Nanobody substitutions against a bacterial helix-turn-helix domain protein

The target is a bacterial helix-turn-helix domain protein: MPVIDVKATGNNIKNIIRSKGFKISDVQARCGFNTPQAIFKWMRGDAVPTIDNLIILADMFDTPIDKIIIVTRI

The starting nanobody, numbered sequentially rather than by an antibody scheme, is: DVQLVESGGGLVQAGGSLRLSCAASGFTFRAYRMYWGRQAPGKGREWVSGISSLGSRTAYASSVKGRFTISRDNAKNTLYLQMNNLKPEDTALYYCVKGDVYPGASLGSIGPGSYWGQGTQVTVSS

All structures and binding outcomes here come from computational prediction, not measurement.

Were the binder to take on valine 101 to phenylalanine in CDR3, the predicted result would be about the same binding. Val101 packs against the target's Ile56, whereas the ring rests on neighbouring Ile55, and binder Ser52 gains a hydrogen bond to target Asp62. One hydrophobic contact seems simply to replace another. The starting design remains the parent.

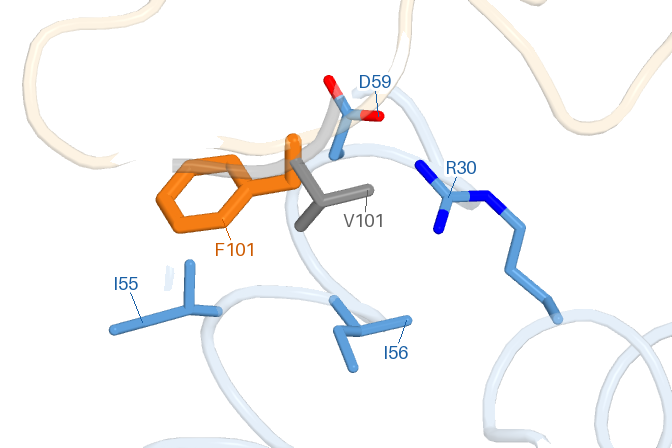
Valine 101 to phenylalanine, with the old side chain in gray, the new in orange, and target Arg30, Ile55, Ile56 and Asp59 in blue. These views use one predicted model apiece and draw its polar contacts as dashes; the text goes by what most predictions agree on, which may be fewer bonds.

The mutant combining alanine 31 to lysine, serine 56 to leucine and proline 103 to leucine is predicted to bind less tightly than the parent. In the parent, Ala31 in CDR1 lies against target Arg30 and hydrogen-bonds to it through the backbone, Ser56 in CDR2 hydrogen-bonds to target Asp62, and Pro103 has no stable contact. The mutant cannot be placed reliably. Lysine may be repelled by the arginine, and leucine cannot supply serine's hydroxyl. None is kept.

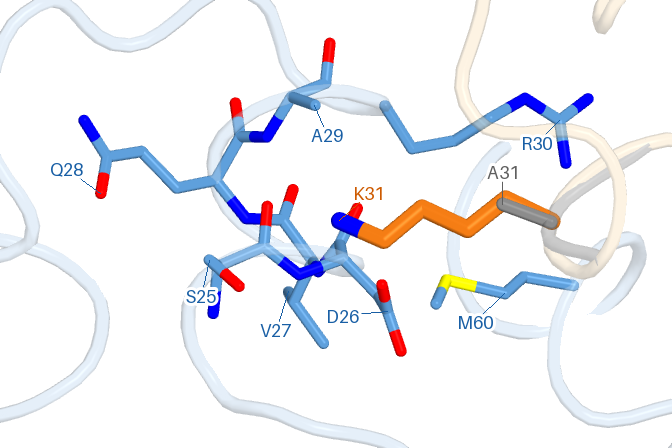
Alanine 31 to lysine, overlaid on the parent's pose, near target Asp26, Arg30 and Met60.

When it comes to serine 52 to histidine in CDR2, predicted binding gets better. The serine only grazes target Asp62, while the polar imidazole ring packs against it, which may explain the gain. Binder Ala31 also picks up target Asp26, and binder Leu54 trades target Lys20 for Gly21. This mutant becomes the parent.

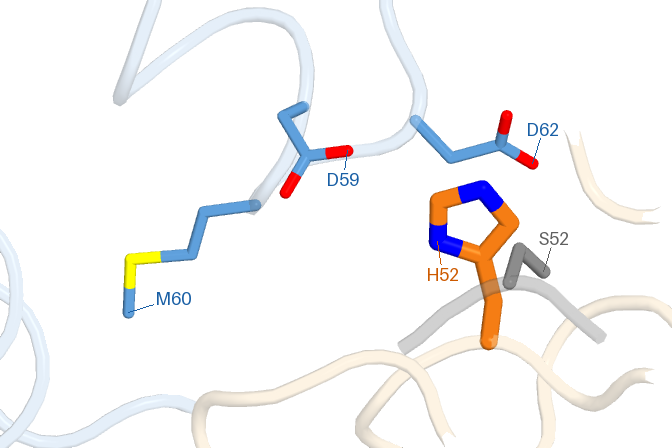
Serine 52 to histidine, with target Asp59, Met60 and Asp62.

Given arginine 30 to serine, arginine 33 to glutamate and valine 101 to isoleucine, the binder is expected to bind much less readily. The parent's CDR1 arginines form salt bridges, Arg30 with target Asp26 and Arg33 with target Asp59, and its Val101 packs on target Ile55 and Asp59. No dependable pose emerges for the mutant. Removing both bridges and facing an aspartate with glutamate is a plausible cause. The parent stays.

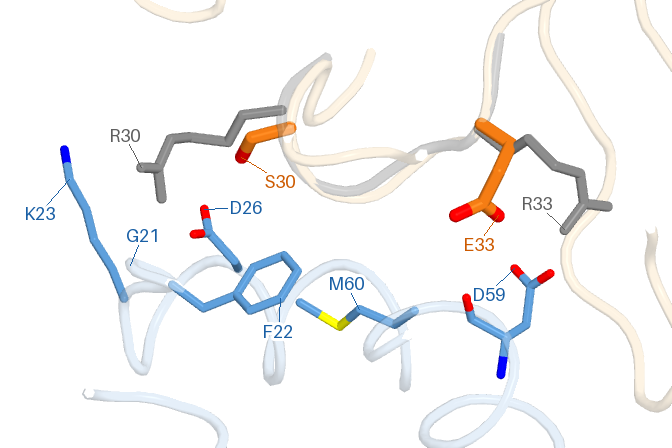
Arginine 30 to serine and arginine 33 to glutamate, overlaid on the parent's pose, with target Gly21, Asp26 and Asp59.

Binding-wise, the mutant with arginine 30 to aspartate and alanine 105 to phenylalanine is predicted to be severely impaired. Besides its salt bridge, binder Arg30 hydrogen-bonds to the backbone of target Gly21, while Ala105 in CDR3 just brushes target Asp59. The mutant's placement is uncertain, but aspartate could be repelled by target Asp26, and the phenyl ring may crowd the interface. Both are dropped.

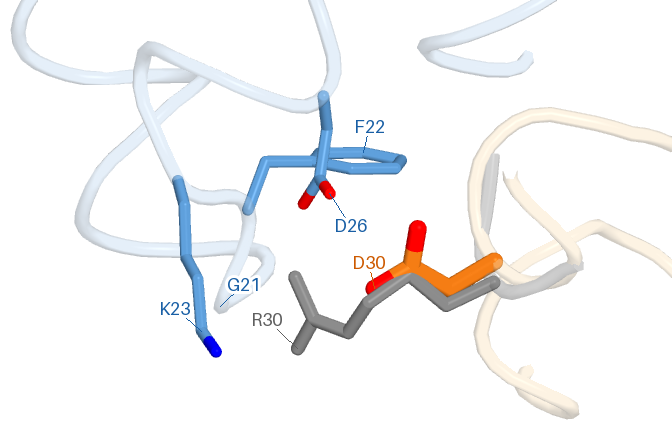
Arginine 30 to aspartate, overlaid on the parent's pose, with target Gly21, Phe22, Lys23 and Asp26.

With arginine 30 to tyrosine and tyrosine 32 to histidine present, the binder's modelled hold loosens. The substitutions remove the charge facing target Asp26 and shrink the CDR1 ring that packs against the target's own Arg30. Either could matter, and the new contacts cannot be modelled with confidence. The parent is retained.

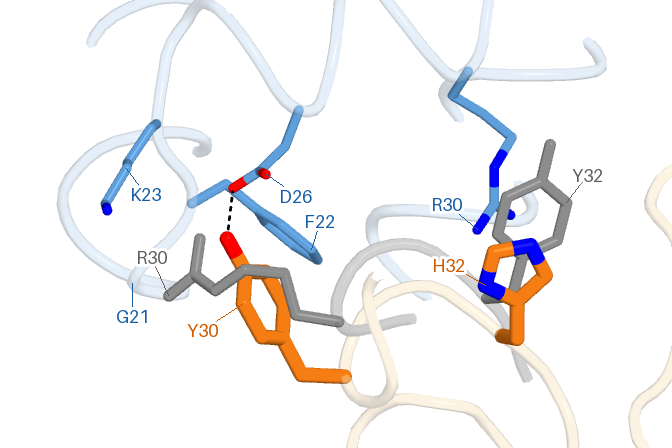
Arginine 30 to tyrosine and tyrosine 32 to histidine, with target Gly21, Asp26 and Arg30.

Were the binder to take on arginine 30 to glutamine and tyrosine 32 to glycine, the predicted result would be a large loss of binding. Glutamine can donate hydrogen bonds but cannot form a salt bridge with target Asp26. Glycine leaves no side chain to cover target Arg30 and may make CDR1 floppier. No trustworthy pose is found, and neither is kept.

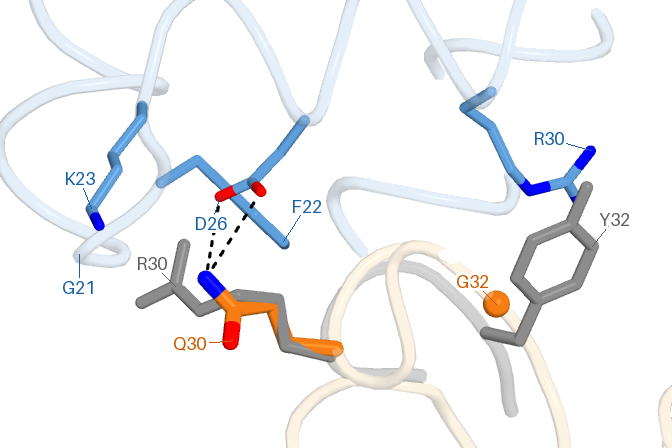
Arginine 30 to glutamine and tyrosine 32 to glycine, with target Gly21, Asp26 and Arg30.

The mutant carrying arginine 30 to histidine, histidine 52 to serine and tyrosine 102 to phenylalanine is predicted to bind far more tightly than the parent. The pose shifts. Binder His30 gives up the salt bridge but keeps the hydrogen bond to target Gly21 and packs on target Phe22, while binder Thr28 now hydrogen-bonds to target Asp26. The restored Ser52 hydrogen-bonds to target Asp62, binder Ser53 gains a bond to the backbone of target Asp59, and binder Ala31 moves from target Asp26 to Met60. Neither ring at binder position 102 makes a lasting contact.

The new seating seems to favor short hydrogen bonds, and the salt bridge to target Asp26 is evidently dispensable, but no single substitution can take the credit. All three pass into the new parent.

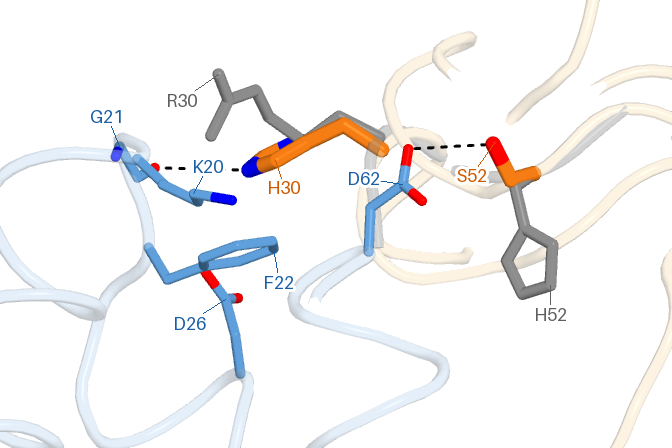
Arginine 30 to histidine and histidine 52 to serine, with the old binder overlaid on the new pose, near target Gly21, Phe22, Asp26 and Asp62.

As for serine 53 to isoleucine with leucine 54 to aspartate, both in CDR2, predicted binding gets much worse. The parent's Ser53 hydrogen-bonds to the backbone of target Asp59 and Met60. Its Leu54 packs on target Lys20 and Asp62 and bonds to the latter through its backbone. The mutant has no reliable placement. Isoleucine lacks the hydroxyl, and aspartate would probably clash in charge with target Asp62. The parent stands.

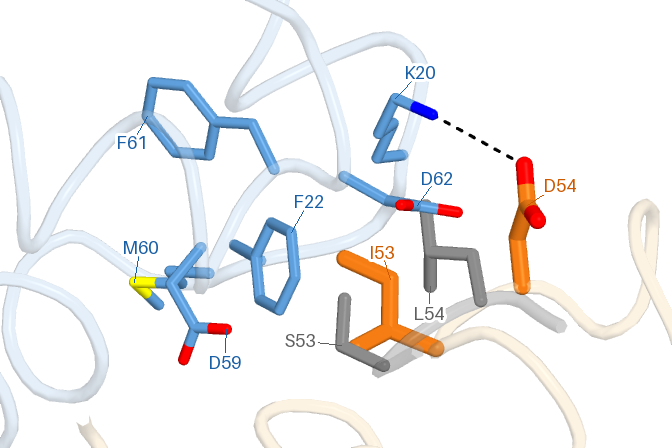
Serine 53 to isoleucine and leucine 54 to aspartate, with target Lys20, Asp59, Met60 and Asp62.

Carrying tyrosine 32 to alanine and leucine 54 to asparagine, the binder is expected to engage the target far less readily. Alanine removes the ring lying on target Arg30, and asparagine puts a polar amide where leucine meets target Lys20 and Asp62. Lost packing at either site could be responsible, though the mutant's pose is too uncertain to tell. Both are discarded.

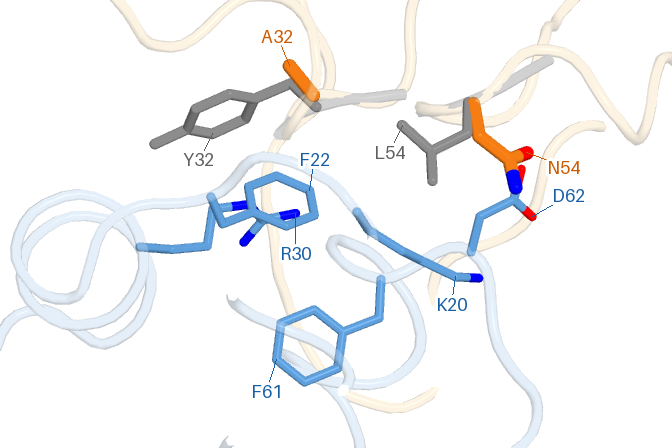
Leucine 54 to asparagine and tyrosine 32 to alanine, overlaid on the parent's pose, with target Lys20, Arg30 and Asp62.

In predicted binding, the leucine 54 to lysine mutant is severely impaired. Lysine might pair with target Asp62, but it would also sit near target Lys20, and no convincing pose results. This lone substitution, consistent with the aspartate and asparagine mutants, suggests that the position needs hydrophobic packing. The parent keeps its leucine.

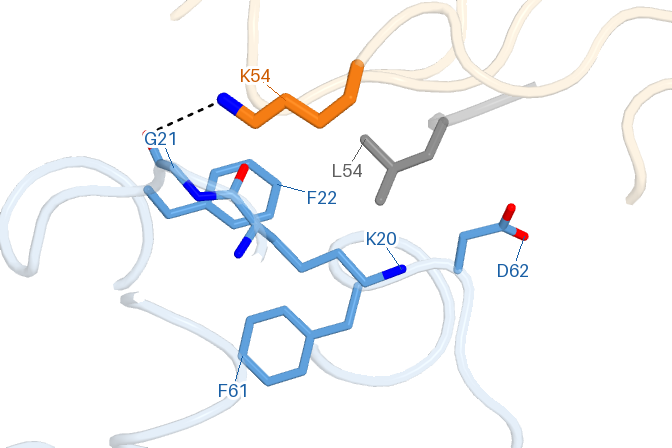
Leucine 54 to lysine, with target Lys20, Phe22, Phe61 and Asp62.

Provided valine 101 to leucine and glycine 104 to serine are present, the binder's modelled hold tightens greatly. Val101 lies on target Ile55 and Asp59, whereas Leu101 packs on target Arg30 and hydrogen-bonds to it through the backbone. Binder Phe102 now reaches target Asp52 and Ile55, and binder Pro103 meets target Ile56. CDR3 thus appears to cover more of this partly hydrophobic helix. Position 104 has no consistent contact before or after, but serine could influence the loop's shape, so the two effects cannot be separated. This mutant becomes the parent.

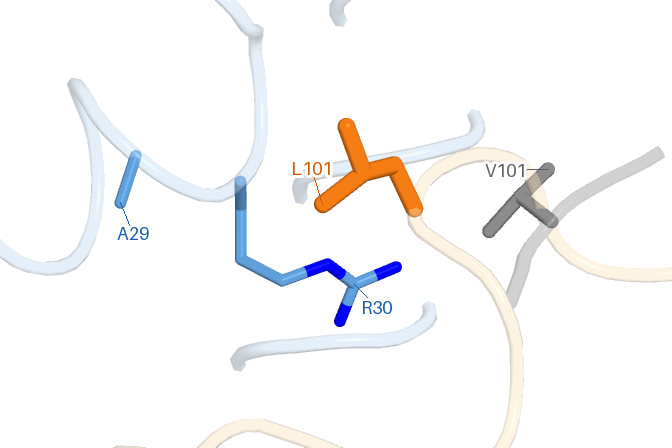
Valine 101 to leucine, with the old binder overlaid on the new pose, beside target Ala29 and Arg30.

Were the binder to take on serine 53 to arginine, the predicted result would be a large loss of binding. The small serine bonds directly to the backbone of target Asp59 and Met60. Arginine probably cannot fit so close, despite the acidic residues nearby, and the mutant cannot be positioned with confidence. Serine stays.

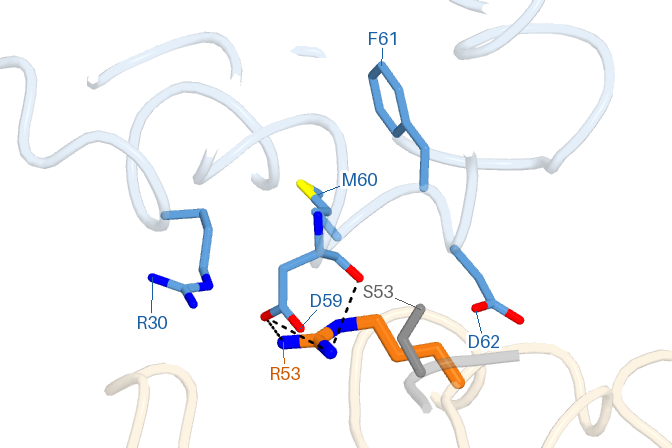
Serine 53 to arginine, with target Arg30, Asp59, Met60 and Asp62.

The mutant with serine 52 to asparagine, serine 53 to threonine and leucine 101 to isoleucine is predicted to bind far less tightly than the parent. Asn52 preserves the hydrogen bond to target Asp62. Thr53 packs on target Met60 and keeps the bond to its backbone, but loses that to target Asp59. Ile101 retains its backbone bond to target Arg30 but packs on target Ile56 instead. In CDR1, His30 switches its hydrogen bond from target Gly21 to Asp26, Thr28 loses its bond to target Asp26, and Ala31 leaves target Phe22. These conservative changes seem together to unsettle a close fit, and none is kept.

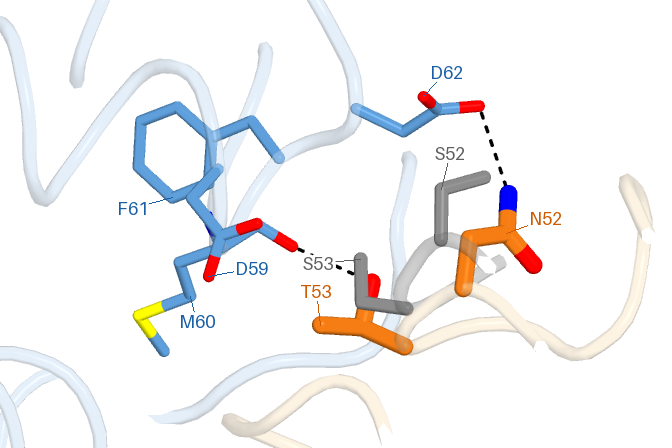
Serine 53 to threonine and serine 52 to asparagine, with target Asp59, Met60, Phe61 and Asp62.

When it comes to arginine 33 to glutamine, serine 52 to tyrosine and phenylalanine 102 to serine, predicted binding gets much worse. The substitutions remove the charge paired with target Asp59, the small hydroxyl side chain bonded to target Asp62, and the ring covering target Asp52, Ile55 and Ile56. Any of these could contribute, and no credible pose is obtained. The parent is unchanged.

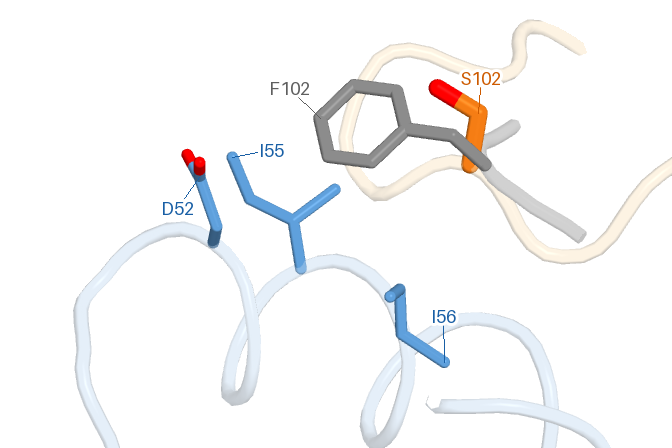
Phenylalanine 102 to serine, overlaid on the parent's pose, with target Asp52, Ile55 and Ile56.

Given serine 52 to leucine, the binder is expected to bind much less readily. Leucine cannot replace serine's hydrogen bond to target Asp62, and the mutant's placement is unreliable. Since histidine was favorable in an earlier parent, a nonpolar group beside the carboxylate is a likelier problem than size alone. The substitution is dropped.

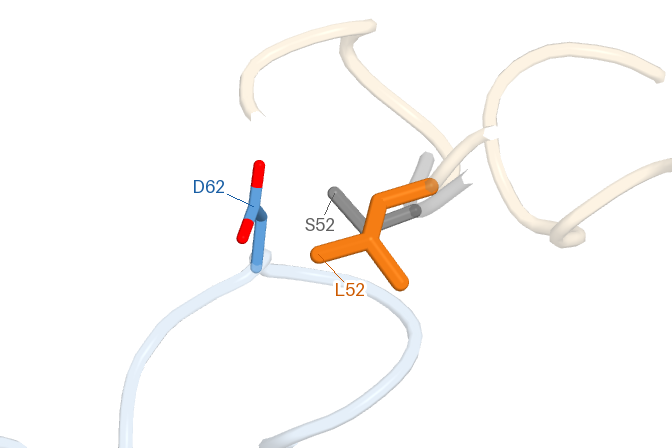
Serine 52 to leucine, with target Asp62.

The best design differs from the start by arginine 30 to histidine, valine 101 to leucine, tyrosine 102 to phenylalanine and glycine 104 to serine. It has a confidently modelled interface and is predicted to bind far better than the starting nanobody.

Its sequence is: DVQLVESGGGLVQAGGSLRLSCAASGFTFHAYRMYWGRQAPGKGREWVSGISSLGSRTAYASSVKGRFTISRDNAKNTLYLQMNNLKPEDTALYYCVKGDLFPSASLGSIGPGSYWGQGTQVTVSS

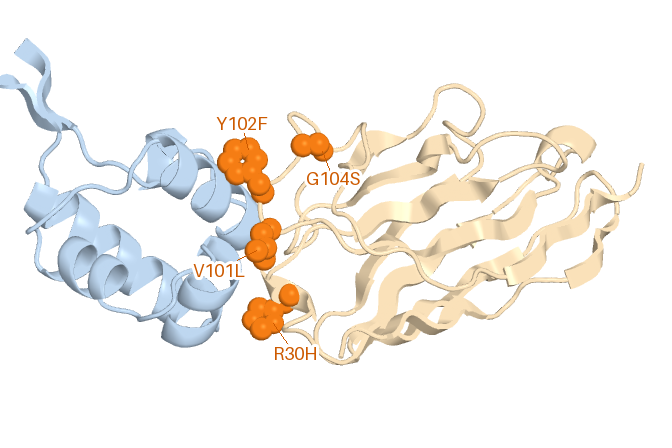
The whole final complex, with the target in pale blue, the binder in pale orange and side chains that differ from the start as orange spheres.

The predictions favor a binder that meets the target's aspartates with polar groups and covers the surfaces between them with close packing. In CDR2, Ser52, Gly55, Ser56, Arg57 and the Leu54 backbone surround target Asp62 with hydrogen bonds and a salt bridge. Position 53 does best as a small serine against the backbone of target Asp59 and Met60, and position 54 as a hydrophobic leucine against target Lys20.

In CDR1, the favored arrangement has Thr28 bonding to target Asp26, His30 at target Gly21 and Phe22, a small Ala31, aromatic Tyr32 on target Arg30, and positive Arg33 paired with target Asp59. In CDR3, it has Leu101 on target Arg30, with nonpolar Phe102 and Pro103 over target Ile55 and Ile56.

Single substitutions argue most directly against leucine at binder position 52, arginine at 53 and lysine at 54. Combined substitutions suggest, less firmly, avoiding acidic residues opposite the target's aspartates, losing the charge at binder position 33, and stripping the rings from 32 or 102.